Scientist: The target is a HEPN domain-containing protein from Flavobacteriaceae.

Target sequence: MARKYLSQAKKELGKKEAFYIALEKALHNFLKAKLNIETSDISKEKITSLLEDRNIDAATINEFMEVLDDCDFARYTPTTNVMMQQEFDKAKQVITKIDKQL

Starting antibody Fv, numbered sequentially along each chain: VH: QVQLQESGPGLVKPSQTLSLTCSFSGFSLSTSGVGVGWIRQPSGKGLEWLAHISSSDDKYYNPSLKSRLTISKDTSKNQVSLKITSVTAADTAVYFCARSLTLSLNLTDWGQGTLVTVSS VL: DIQMTQSTSSLSASVGDRVTITCRASQDDDIDVSWYQQKPGKAVKLLIYYDSHLQSGVPSRFSGSGSGTDYTLTISSLQQEDFATYFCLQDNGETATFGQGTKLEIK

Backbone model:
């Protein structure tokens, strides 16, 4: 269930700019679906607070925010295909953890 | 150069425990996201996934065999081990180990395999 | 448990043919599919990962497609060296299952 939000990011693997755009969009779509709140235009501090209010543990929130940070800074970072695959798998894990805790 | 090599007993008697070791070089299980899995193939048959262990020590097992399987790693020796208890003739197969670069089971590098025969 | 079915156990084709091998998952449980080539005396080779992505060093005549329950491996123009057995693997993040394999024979 949680992993289907990532279908577009999976298709864009290997295309750095398209992948991170799709990944960021997927994470916000997941939050919108699960929290019923649009999060693309609110601060990361507010997103953290929303997840804390749902009793998501701090380690899981930190992992999620790290993936969001990576999406913001992707254009400044040398990125290999393996690094994108590892980021994609990290995103799969963290949204699954959040989904189980909600 | 990534290389994996399986070692095992060759011949095991029924009801005994089969112990397998995967020794590898060219990568480390200290690297985040990397893992090693075990796959087997009976003669003339298809591939059967058995187990997987990640660098973070997350362990996954084939549900139909889970009660008989134990996977473990020794990161300092670059080794992953698999034990299969209470073996029967159905456990006769070539056993492979393979590396994944991510938590997904994209098995990028395989060993050549080692034959294990279960026979009285 | 998710089963992967490769209903064709053996397939004959000629050099230059377009070949398609299909796998079907018993359920759509957010799986990732990869494809492997096995030849006697050689290590098993990853061809396709994440349903459709070509592994580095694999010829571009190989492609993967599919979503949900139906997945395919396509060889656009079969070469002599493509004579092998092909397996799909599903991975749902907890467990994994291979298809039965398809042996590709040259006519």
């Amino acid at each position: 269930m949680a992993r289907k939000y990532l279908s577009q990011a999976k298709k864009e693997l290997g295309k750095k700019e398209a992948f991170y755009i799709a990944l960021e969009k997927a994470l916000h779509n997941f939050l919108k679906a699960k929290l019923n709140i649009e999060t693309s235009d609110i601060s990361k501090e507010k997103i953290t607070s929303l997840l804390e209010d749902r009793n998501i543990d701090a380690a899981t929130i930190n992992e999620f925010m790290e993936v969001l940070d990576d999406c913001d800074f992707a254009r400044y970072t040398p990125t290999t295909n393996v690094m994108m695959q590892q980021e994609f798998d990290k995103a799969k894990q963290v949204i699954t953890k959040i989904d189980k805790q909600l | 150069q990534v290389q994996l090599q399986e070692s095992g007993p060759g011949l095991v008697k029924p009801s005994q425990t089969l112990s397998l070791t995967c020794s590898f070089s060219g990568f480390s299980l200290s690297t985040s996201g990397v893992g090693v899995g075990w796959i087997r193939q009976p003669s003339g048959k298809g591939l059967e996934w058995l187990a997987h262990i990640s660098s973070s020590d997350d362990k996954y097992y084939n549900p139909s065999l889970k009660s008989r399987l134990t996977i473990s790693k020794d990161t300092s020796k670059n080794q992953v081990s698999l034990k299969i208890t209470s073996v029967t003739a159905a456990d006769t197969a070539v056993y492979f180990c393979a590396r994944s670069l991510t938590l997904s089971l994209n098995l990028t590098d395989w060993g050549q395999g080692t034959l294990v025969t279960v026979s009285s | 448990d998710i089963q992967m079915t490769q209903s064709t156990s053996s397939l004959s084709a000629s050099v230059g043919d377009r070949v398609t091998i299909t796998c079907r998952a018993s359920q759509d449980d957010d799986i990732d599919v990869s494809w492997y080539q096995q030849k006697p005396g050689k290590a098993v080779k990853l061809l396709i990962y994440y349903d459709s992505h070509l592994q580095s060093g694999v010829p571009s005549r190989f492609s993967g497609s599919g979503s949900g329950t139906d997945y395919t491996l396509t060889i656009s123009s079969l070469q002599q060296e493509d004579f092998a057995t092909y397996f799909c693997l599903q991975d749902n993040g907890e467990t994994a299952t291979f298809g039965q394999g398809t042996k590709l024979e040259i006519k």

All structures and binding outcomes here are computed, and none is measured.

Would H:L101E make this binder worse or better at binding?

Colleague: Neither, by the prediction. With H: and L: marking the antibody's heavy and light chains, and target residues unprefixed, this CDR-H3 leucine rests against V82 and hydrogen-bonds to Q86 through its backbone. Glutamate does both too. Elsewhere, L:D32 loses its salt bridge to R3 and sits near the like-charged D89. The starting design remains the incumbent, our best so far.

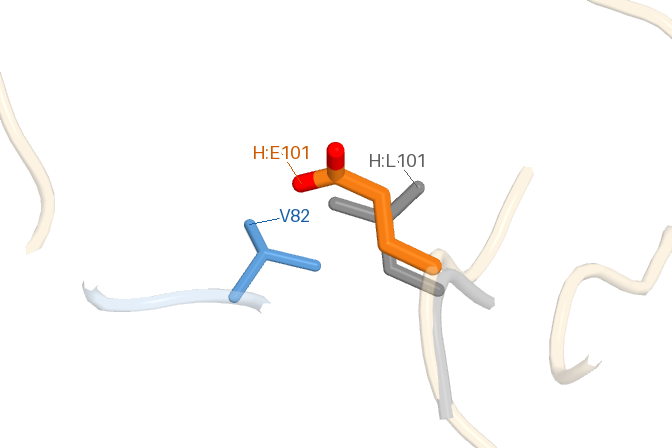
H:L101E beside V82, with the old side chain gray, the new one orange and target residues blue. The close-ups each come from a single predicted structure, whose polar contacts are dashed; only those that persist from model to model count as bonds in the text.

Scientist: Would L:D32N with L:T95S strengthen the grip?

Colleague: Yes, greatly in the prediction, and both are carried forward. In CDR-L1, L:D32 forms salt bridges with R3, K10 and K92, whereas asparagine only grazes K10. However, L:D28 now pairs with R3, and L:D30 and L:Y50 gain hydrogen bonds to K92 and Q85. Removing a charge near D89 may help neighboring residues settle. Position L:95 makes no steady contact either way, but neither substitution can be credited alone.

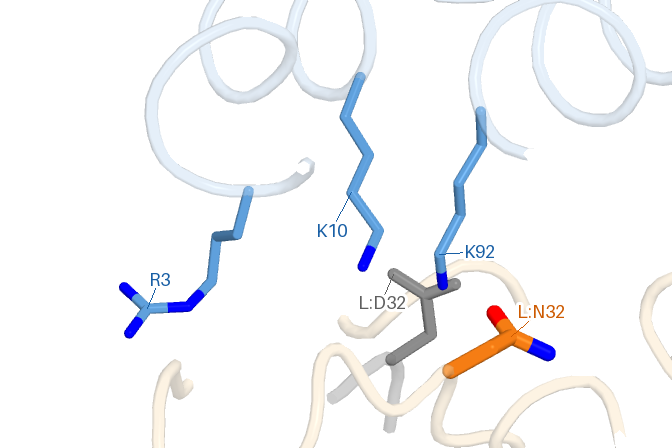
L:D32N with R3, K10 and K92.

Scientist: What is the impact of L:D30E?

Colleague: Predicted binding strength decreases. The CDR-L1 aspartate hydrogen-bonds to the backbone of M1, A2 and R3. Glutamate keeps only its own backbone bond to K92, and a new salt bridge from L:E94 to K100 does not compensate. The charge is the same, so the extra length probably spoils the fit at the target's N-terminus.

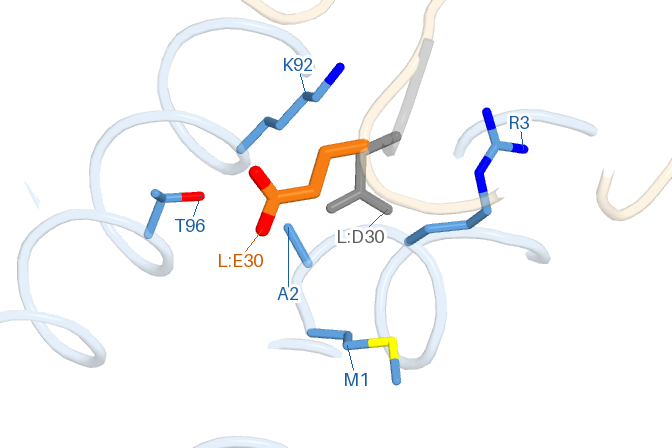
L:D30E with M1, A2, R3, K92 and T96.

Scientist: With H:N106G, would the binder hold on more firmly?

Colleague: No, far less firmly, the prediction says. The asparagine only brushes Q85, yet the glycine variant has no reliable placement on the target. That faint contact does not explain the loss; perhaps glycine leaves CDR-H3 too flexible.

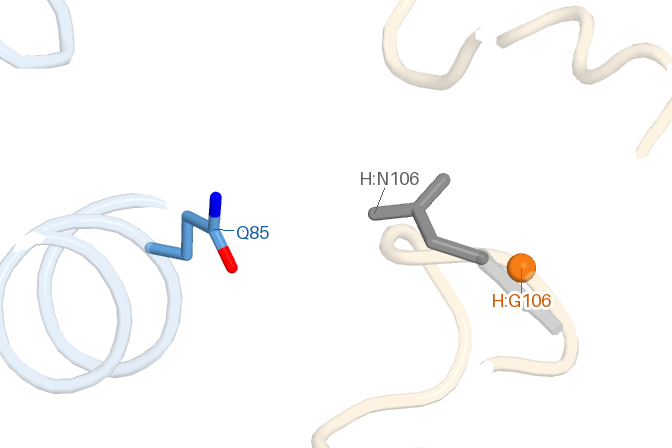
H:N106G near Q85.

Scientist: What is your best estimate for L:G93L?

Colleague: It strengthens binding, by this estimate, and joins the incumbent. The CDR-L3 glycine has no lasting contact, while leucine lies against K92. Lysine has a long hydrocarbon stem beneath its charge, which plausibly makes a good partner for a nonpolar side chain.

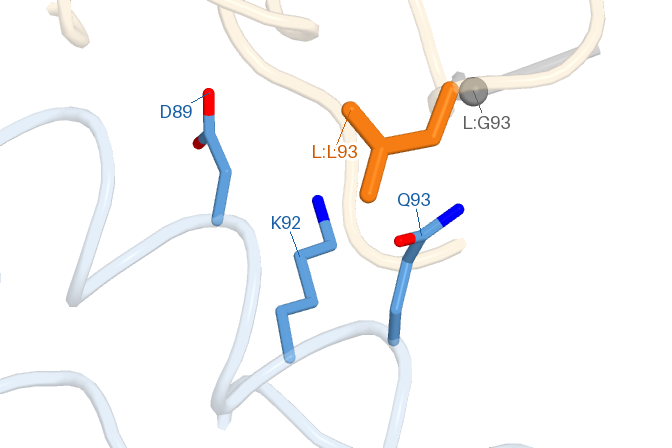
L:G93L with D89, K92 and Q93.

Scientist: How does H:L101F change affinity?

Colleague: It lowers the predicted affinity. Phenylalanine keeps the V82 contact and the backbone bond to Q86, and H:T102 even gains contact with Q86. The contacts leave the drop unexplained, though the ring may be too bulky here.

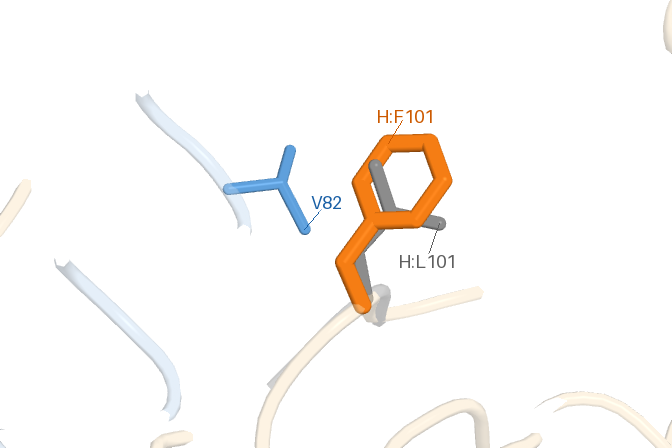
H:L101F beside V82.

Scientist: Would H:L101M make binding worse or better?

Colleague: Neither, as modelled, so leucine stays. Methionine is similar in size and also nonpolar, and it reproduces the contacts with V82 and Q86.

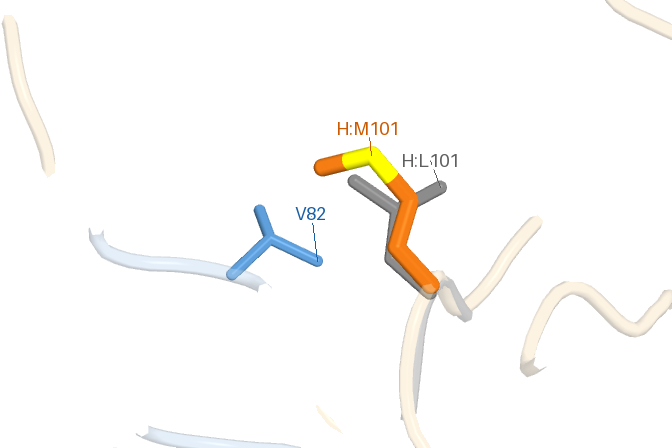
H:L101M beside V82.

Scientist: Would L:Y50L tighten the grip?

Colleague: No, the predicted grip is much weaker. This CDR-L2 tyrosine nestles among K10, L13, Q85, F88 and D89, hydrogen-bonding to D89 and the Q85 backbone. Leucine retains only the K10 contact, and a new bond from H:N106 to Q85 does not rescue it. The site seems to need the broad ring, its hydroxyl, or both.

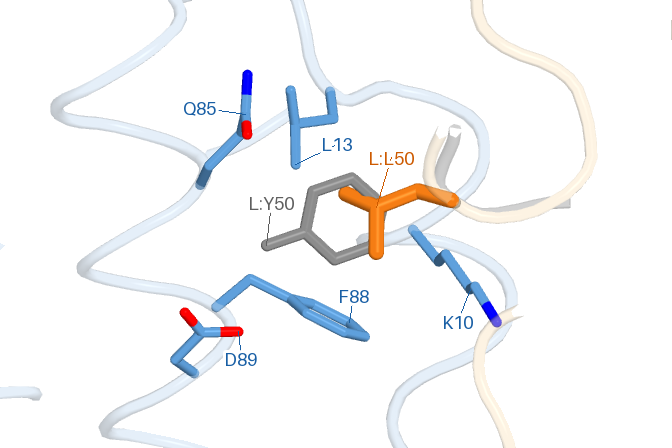
L:Y50L with K10, L13, Q85, F88 and D89.

Scientist: What effect do H:T108S and L:L93G have together?

Colleague: Computed binding strength decreases. Neither residue at H:108 steadily touches the target. Glycine at L:93 gives up the K92 contact, and H:L103 stops leaning on D89. The reversion is the likelier cause, since leucine alone helps there, but the serine could contribute.

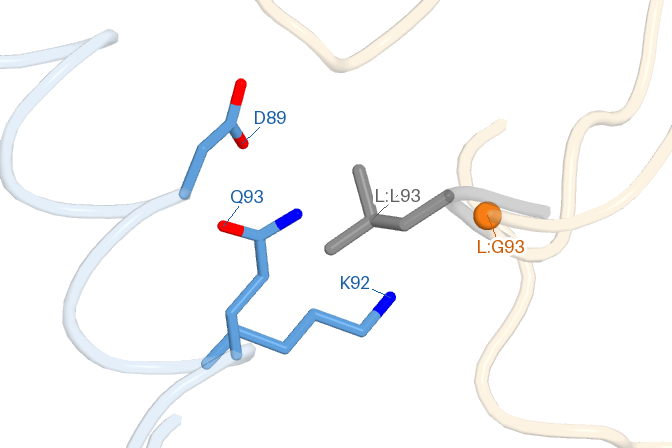
L:L93G with D89, K92 and Q93.

Scientist: Would the binder hold more firmly with L:L93Y?

Colleague: No, about as firmly as before in the model. Tyrosine keeps the K92 contact, reaches D89 and Q93, and hydrogen-bonds to D89. Meanwhile H:S104 loses a hydrogen bond to that same aspartate, so gain and loss may cancel. The incumbent keeps leucine.

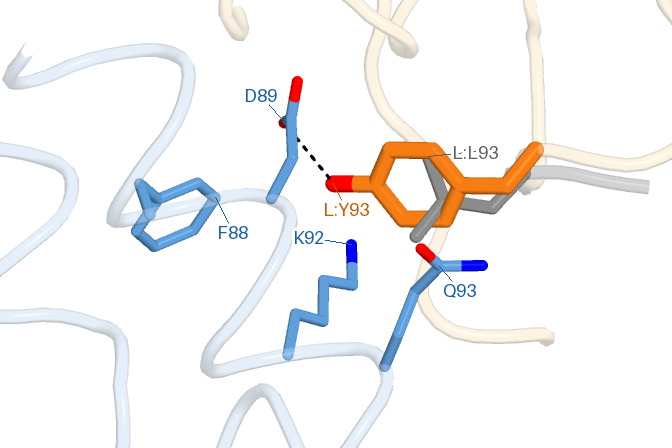
L:L93Y with F88, D89, K92 and Q93.

Scientist: Does H:L103Y with L:D30V strengthen, weaken or preserve binding?

Colleague: It weakens it sharply, by this estimate. Tyrosine at H:103 engages D89 as leucine does. Valine has no polar group to replace aspartate's bonds to the N-terminus and merely skims R3 and K10. L:Y50 also loses some of its hold on Q85 and D89. The valine looks more suspect, although this step cannot separate the substitutions.

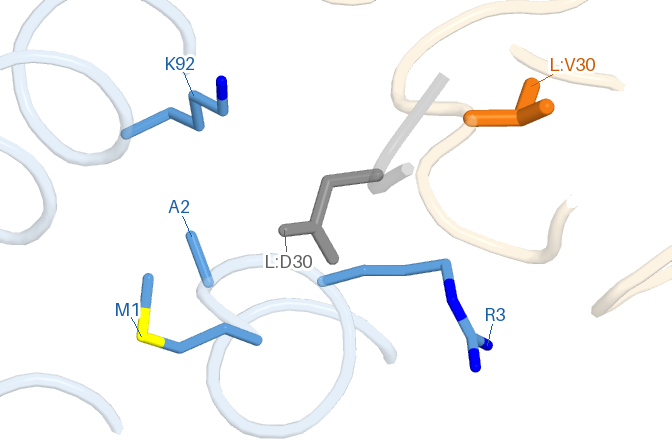
L:D30V with M1, A2, R3 and K92.

Scientist: What does L:D30Y do to affinity?

Colleague: The predicted affinity falls. Tyrosine still touches M1 and A2 and keeps the backbone bond to K92, but the hydrogen bonds to the backbone of M1, A2 and R3 disappear. As with glutamate, those bonds are apparently what is missed.

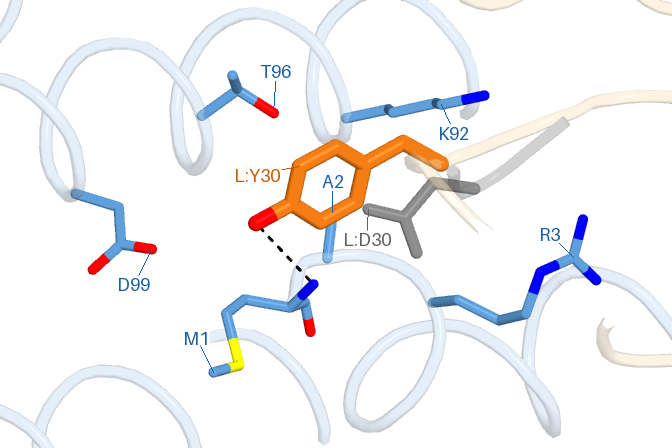
L:D30Y with M1, A2, R3, K92, T96 and D99.

Scientist: Would H:T102H plus L:Y49L be worse or better?

Colleague: Much worse, as predicted. In the incumbent, the CDR-H3 threonine and the framework tyrosine both press against Q85. The variant finds no dependable binding position, so there are no new contacts to compare. Either substitution, or both, might disturb the fit around Q85.

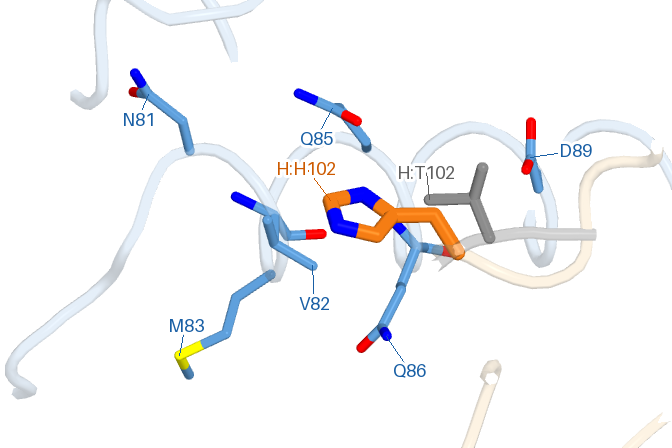
H:T102H, laid onto the earlier design's pose, with N81, V82, M83, Q85, Q86 and D89.

Scientist: Would H:S104W with L:Y49D strengthen the grip?

Colleague: No, it greatly weakens the modelled grip. Tryptophan keeps serine's hydrogen bonding to D89 and adds contact with F88, D89 and K92. Aspartate at L:49 trades the ring's contact with Q85 for a hydrogen bond. The contacts alone do not account for the drop. Crowding by tryptophan or loss of the tyrosine ring could each be responsible.

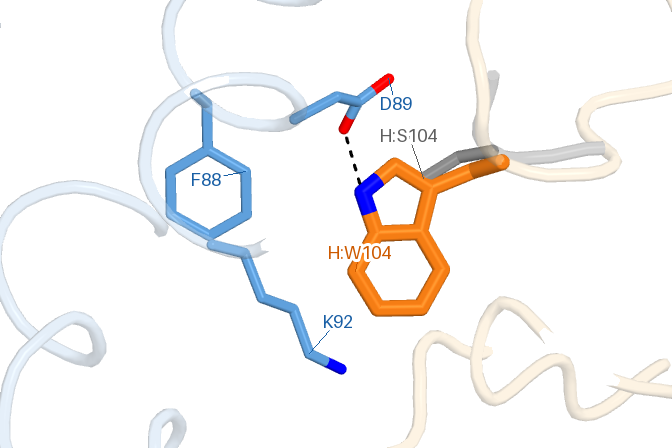
H:S104W with F88, D89 and K92.

Scientist: What is the impact of H:L103P together with L:D30Y?

Colleague: Predicted binding strength is about unchanged, but the binder shifts on the target. Proline, lacking a backbone NH, loses the bond to D89 and lies against D89 and K90. The tyrosine now spreads over A2, R3, L6, S7, K10 and F88. H:D58 pairs with K97, though near the like-charged E63, and H:Y60 bonds to Q93, while H:S32 and H:L101 release Q86. The new arrangement may offset what L:D30Y costs alone. The incumbent stays.

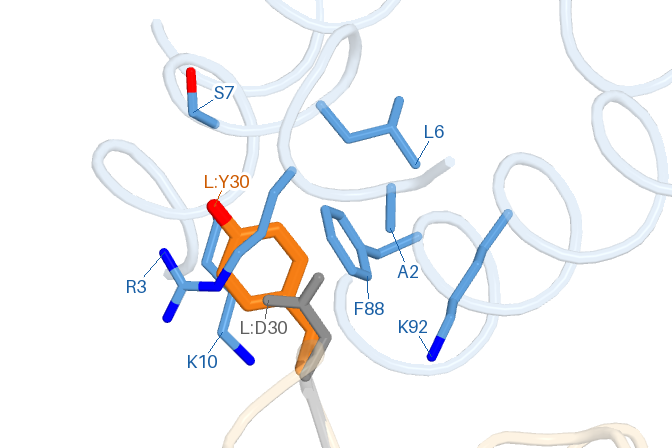
L:D30Y with A2, R3, L6, S7, K10, F88 and K92, the old binder laid onto the new pose.

Scientist: Would H:S56D with L:L93G give a firmer hold?

Colleague: No, a far looser one is predicted. Glycine again forfeits the K92 contact, although H:T102 picks up Q86 and D89. Position H:56 in CDR-H2 has no stable contact before or after. The fall is larger than when this reversion accompanies H:T108S, so the added charge may matter, but the contacts do not show how.

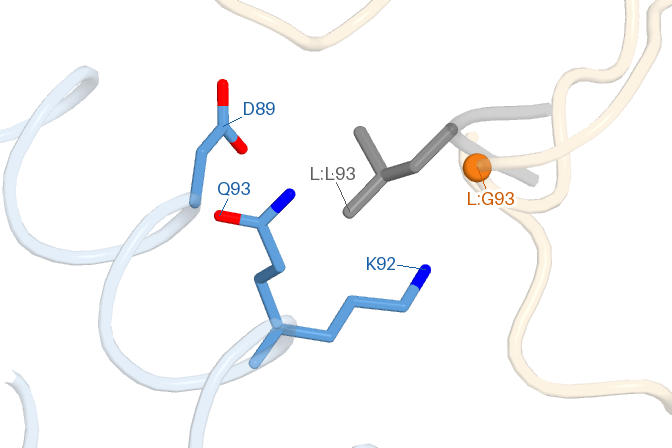
L:L93G with D89, K92 and Q93.

Scientist: What is your estimate for L:Y50R?

Colleague: It weakens binding severely, by this estimate, and leaves no trustworthy pose. Arginine could in principle pair with D89, but it would bring positive charge near K10 and remove the ring that sits against L13 and F88. Like leucine, it suggests that tyrosine's shape and chemistry are hard to replace.

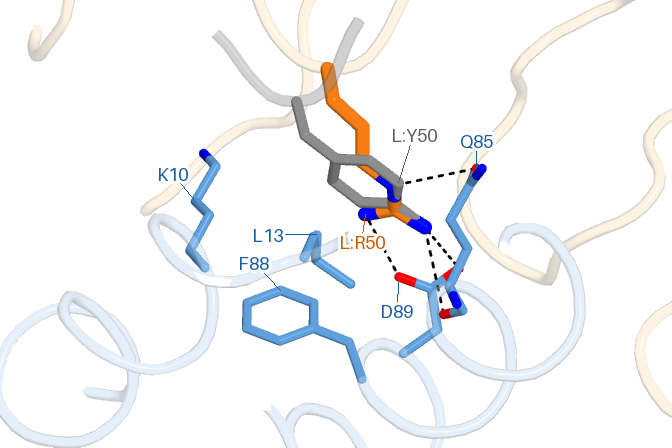
L:Y50R with K10, L13, Q85, F88 and D89.

Scientist: How does H:L101R change affinity?

Colleague: It lowers affinity in the prediction. Arginine preserves the V82 contact and backbone bond to Q86, so the contacts offer no explanation. With glutamate and methionine tolerated, and phenylalanine and arginine worse, size may matter more than polarity here.

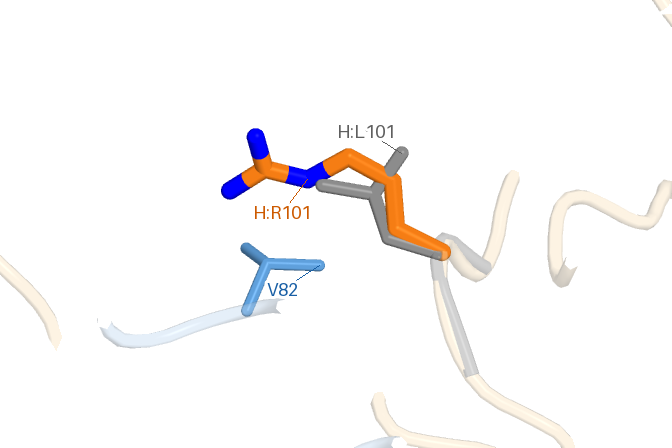
H:L101R beside V82.

Scientist: Which design is best overall?

Colleague: The incumbent with L:D32N, L:T95S and L:G93L. It is predicted to bind far better than the start, with a confidently modelled interface.

Its sequence is: VH: QVQLQESGPGLVKPSQTLSLTCSFSGFSLSTSGVGVGWIRQPSGKGLEWLAHISSSDDKYYNPSLKSRLTISKDTSKNQVSLKITSVTAADTAVYFCARSLTLSLNLTDWGQGTLVTVSS VL: DIQMTQSTSSLSASVGDRVTITCRASQDDDINVSWYQQKPGKAVKLLIYYDSHLQSGVPSRFSGSGSGTDYTLTISSLQQEDFATYFCLQDNLESATFGQGTKLEIK

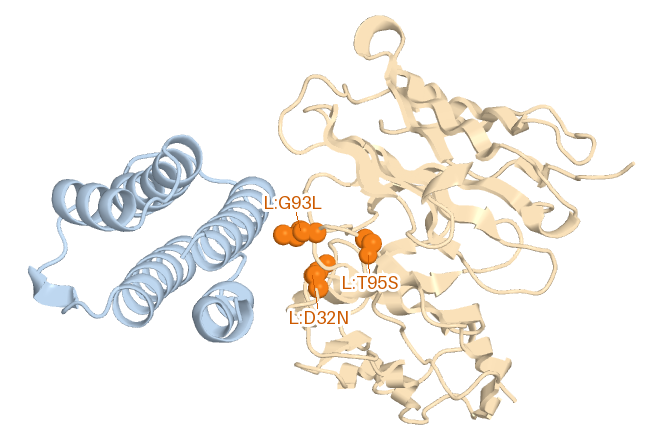
The whole final complex, with the target pale blue, the binder pale orange and side chains that differ from the start as orange spheres.

Scientist: What does this target want from a binder?

Colleague: The predictions favor tyrosine at L:50, between K10, L13, Q85, F88 and D89, and a short aspartate at L:30 to bond with the N-terminal backbone. They favor a substantial side chain against K92 at L:93, either leucine or tyrosine. The aspartates L:D28 and L:D51 pair with R3 and K10, while neutral asparagine at L:32 is favored, at least alongside L:S95.

CDR-H3 holds the stretch from V82 to D89, with a medium-sized residue preferred at H:101 and hydrogen bonds to D89 from H:L103 and H:S104. H:T102 and L:Y49 against Q85, like the small serine at H:104, are worth keeping, though their replacements appear only in pairs.

The predictions disfavor glycine at H:106 or L:93, phenylalanine or arginine at H:101, leucine or arginine at L:50, and replacing L:D30 in this pose. Extra contacts alone do not guarantee better predicted binding.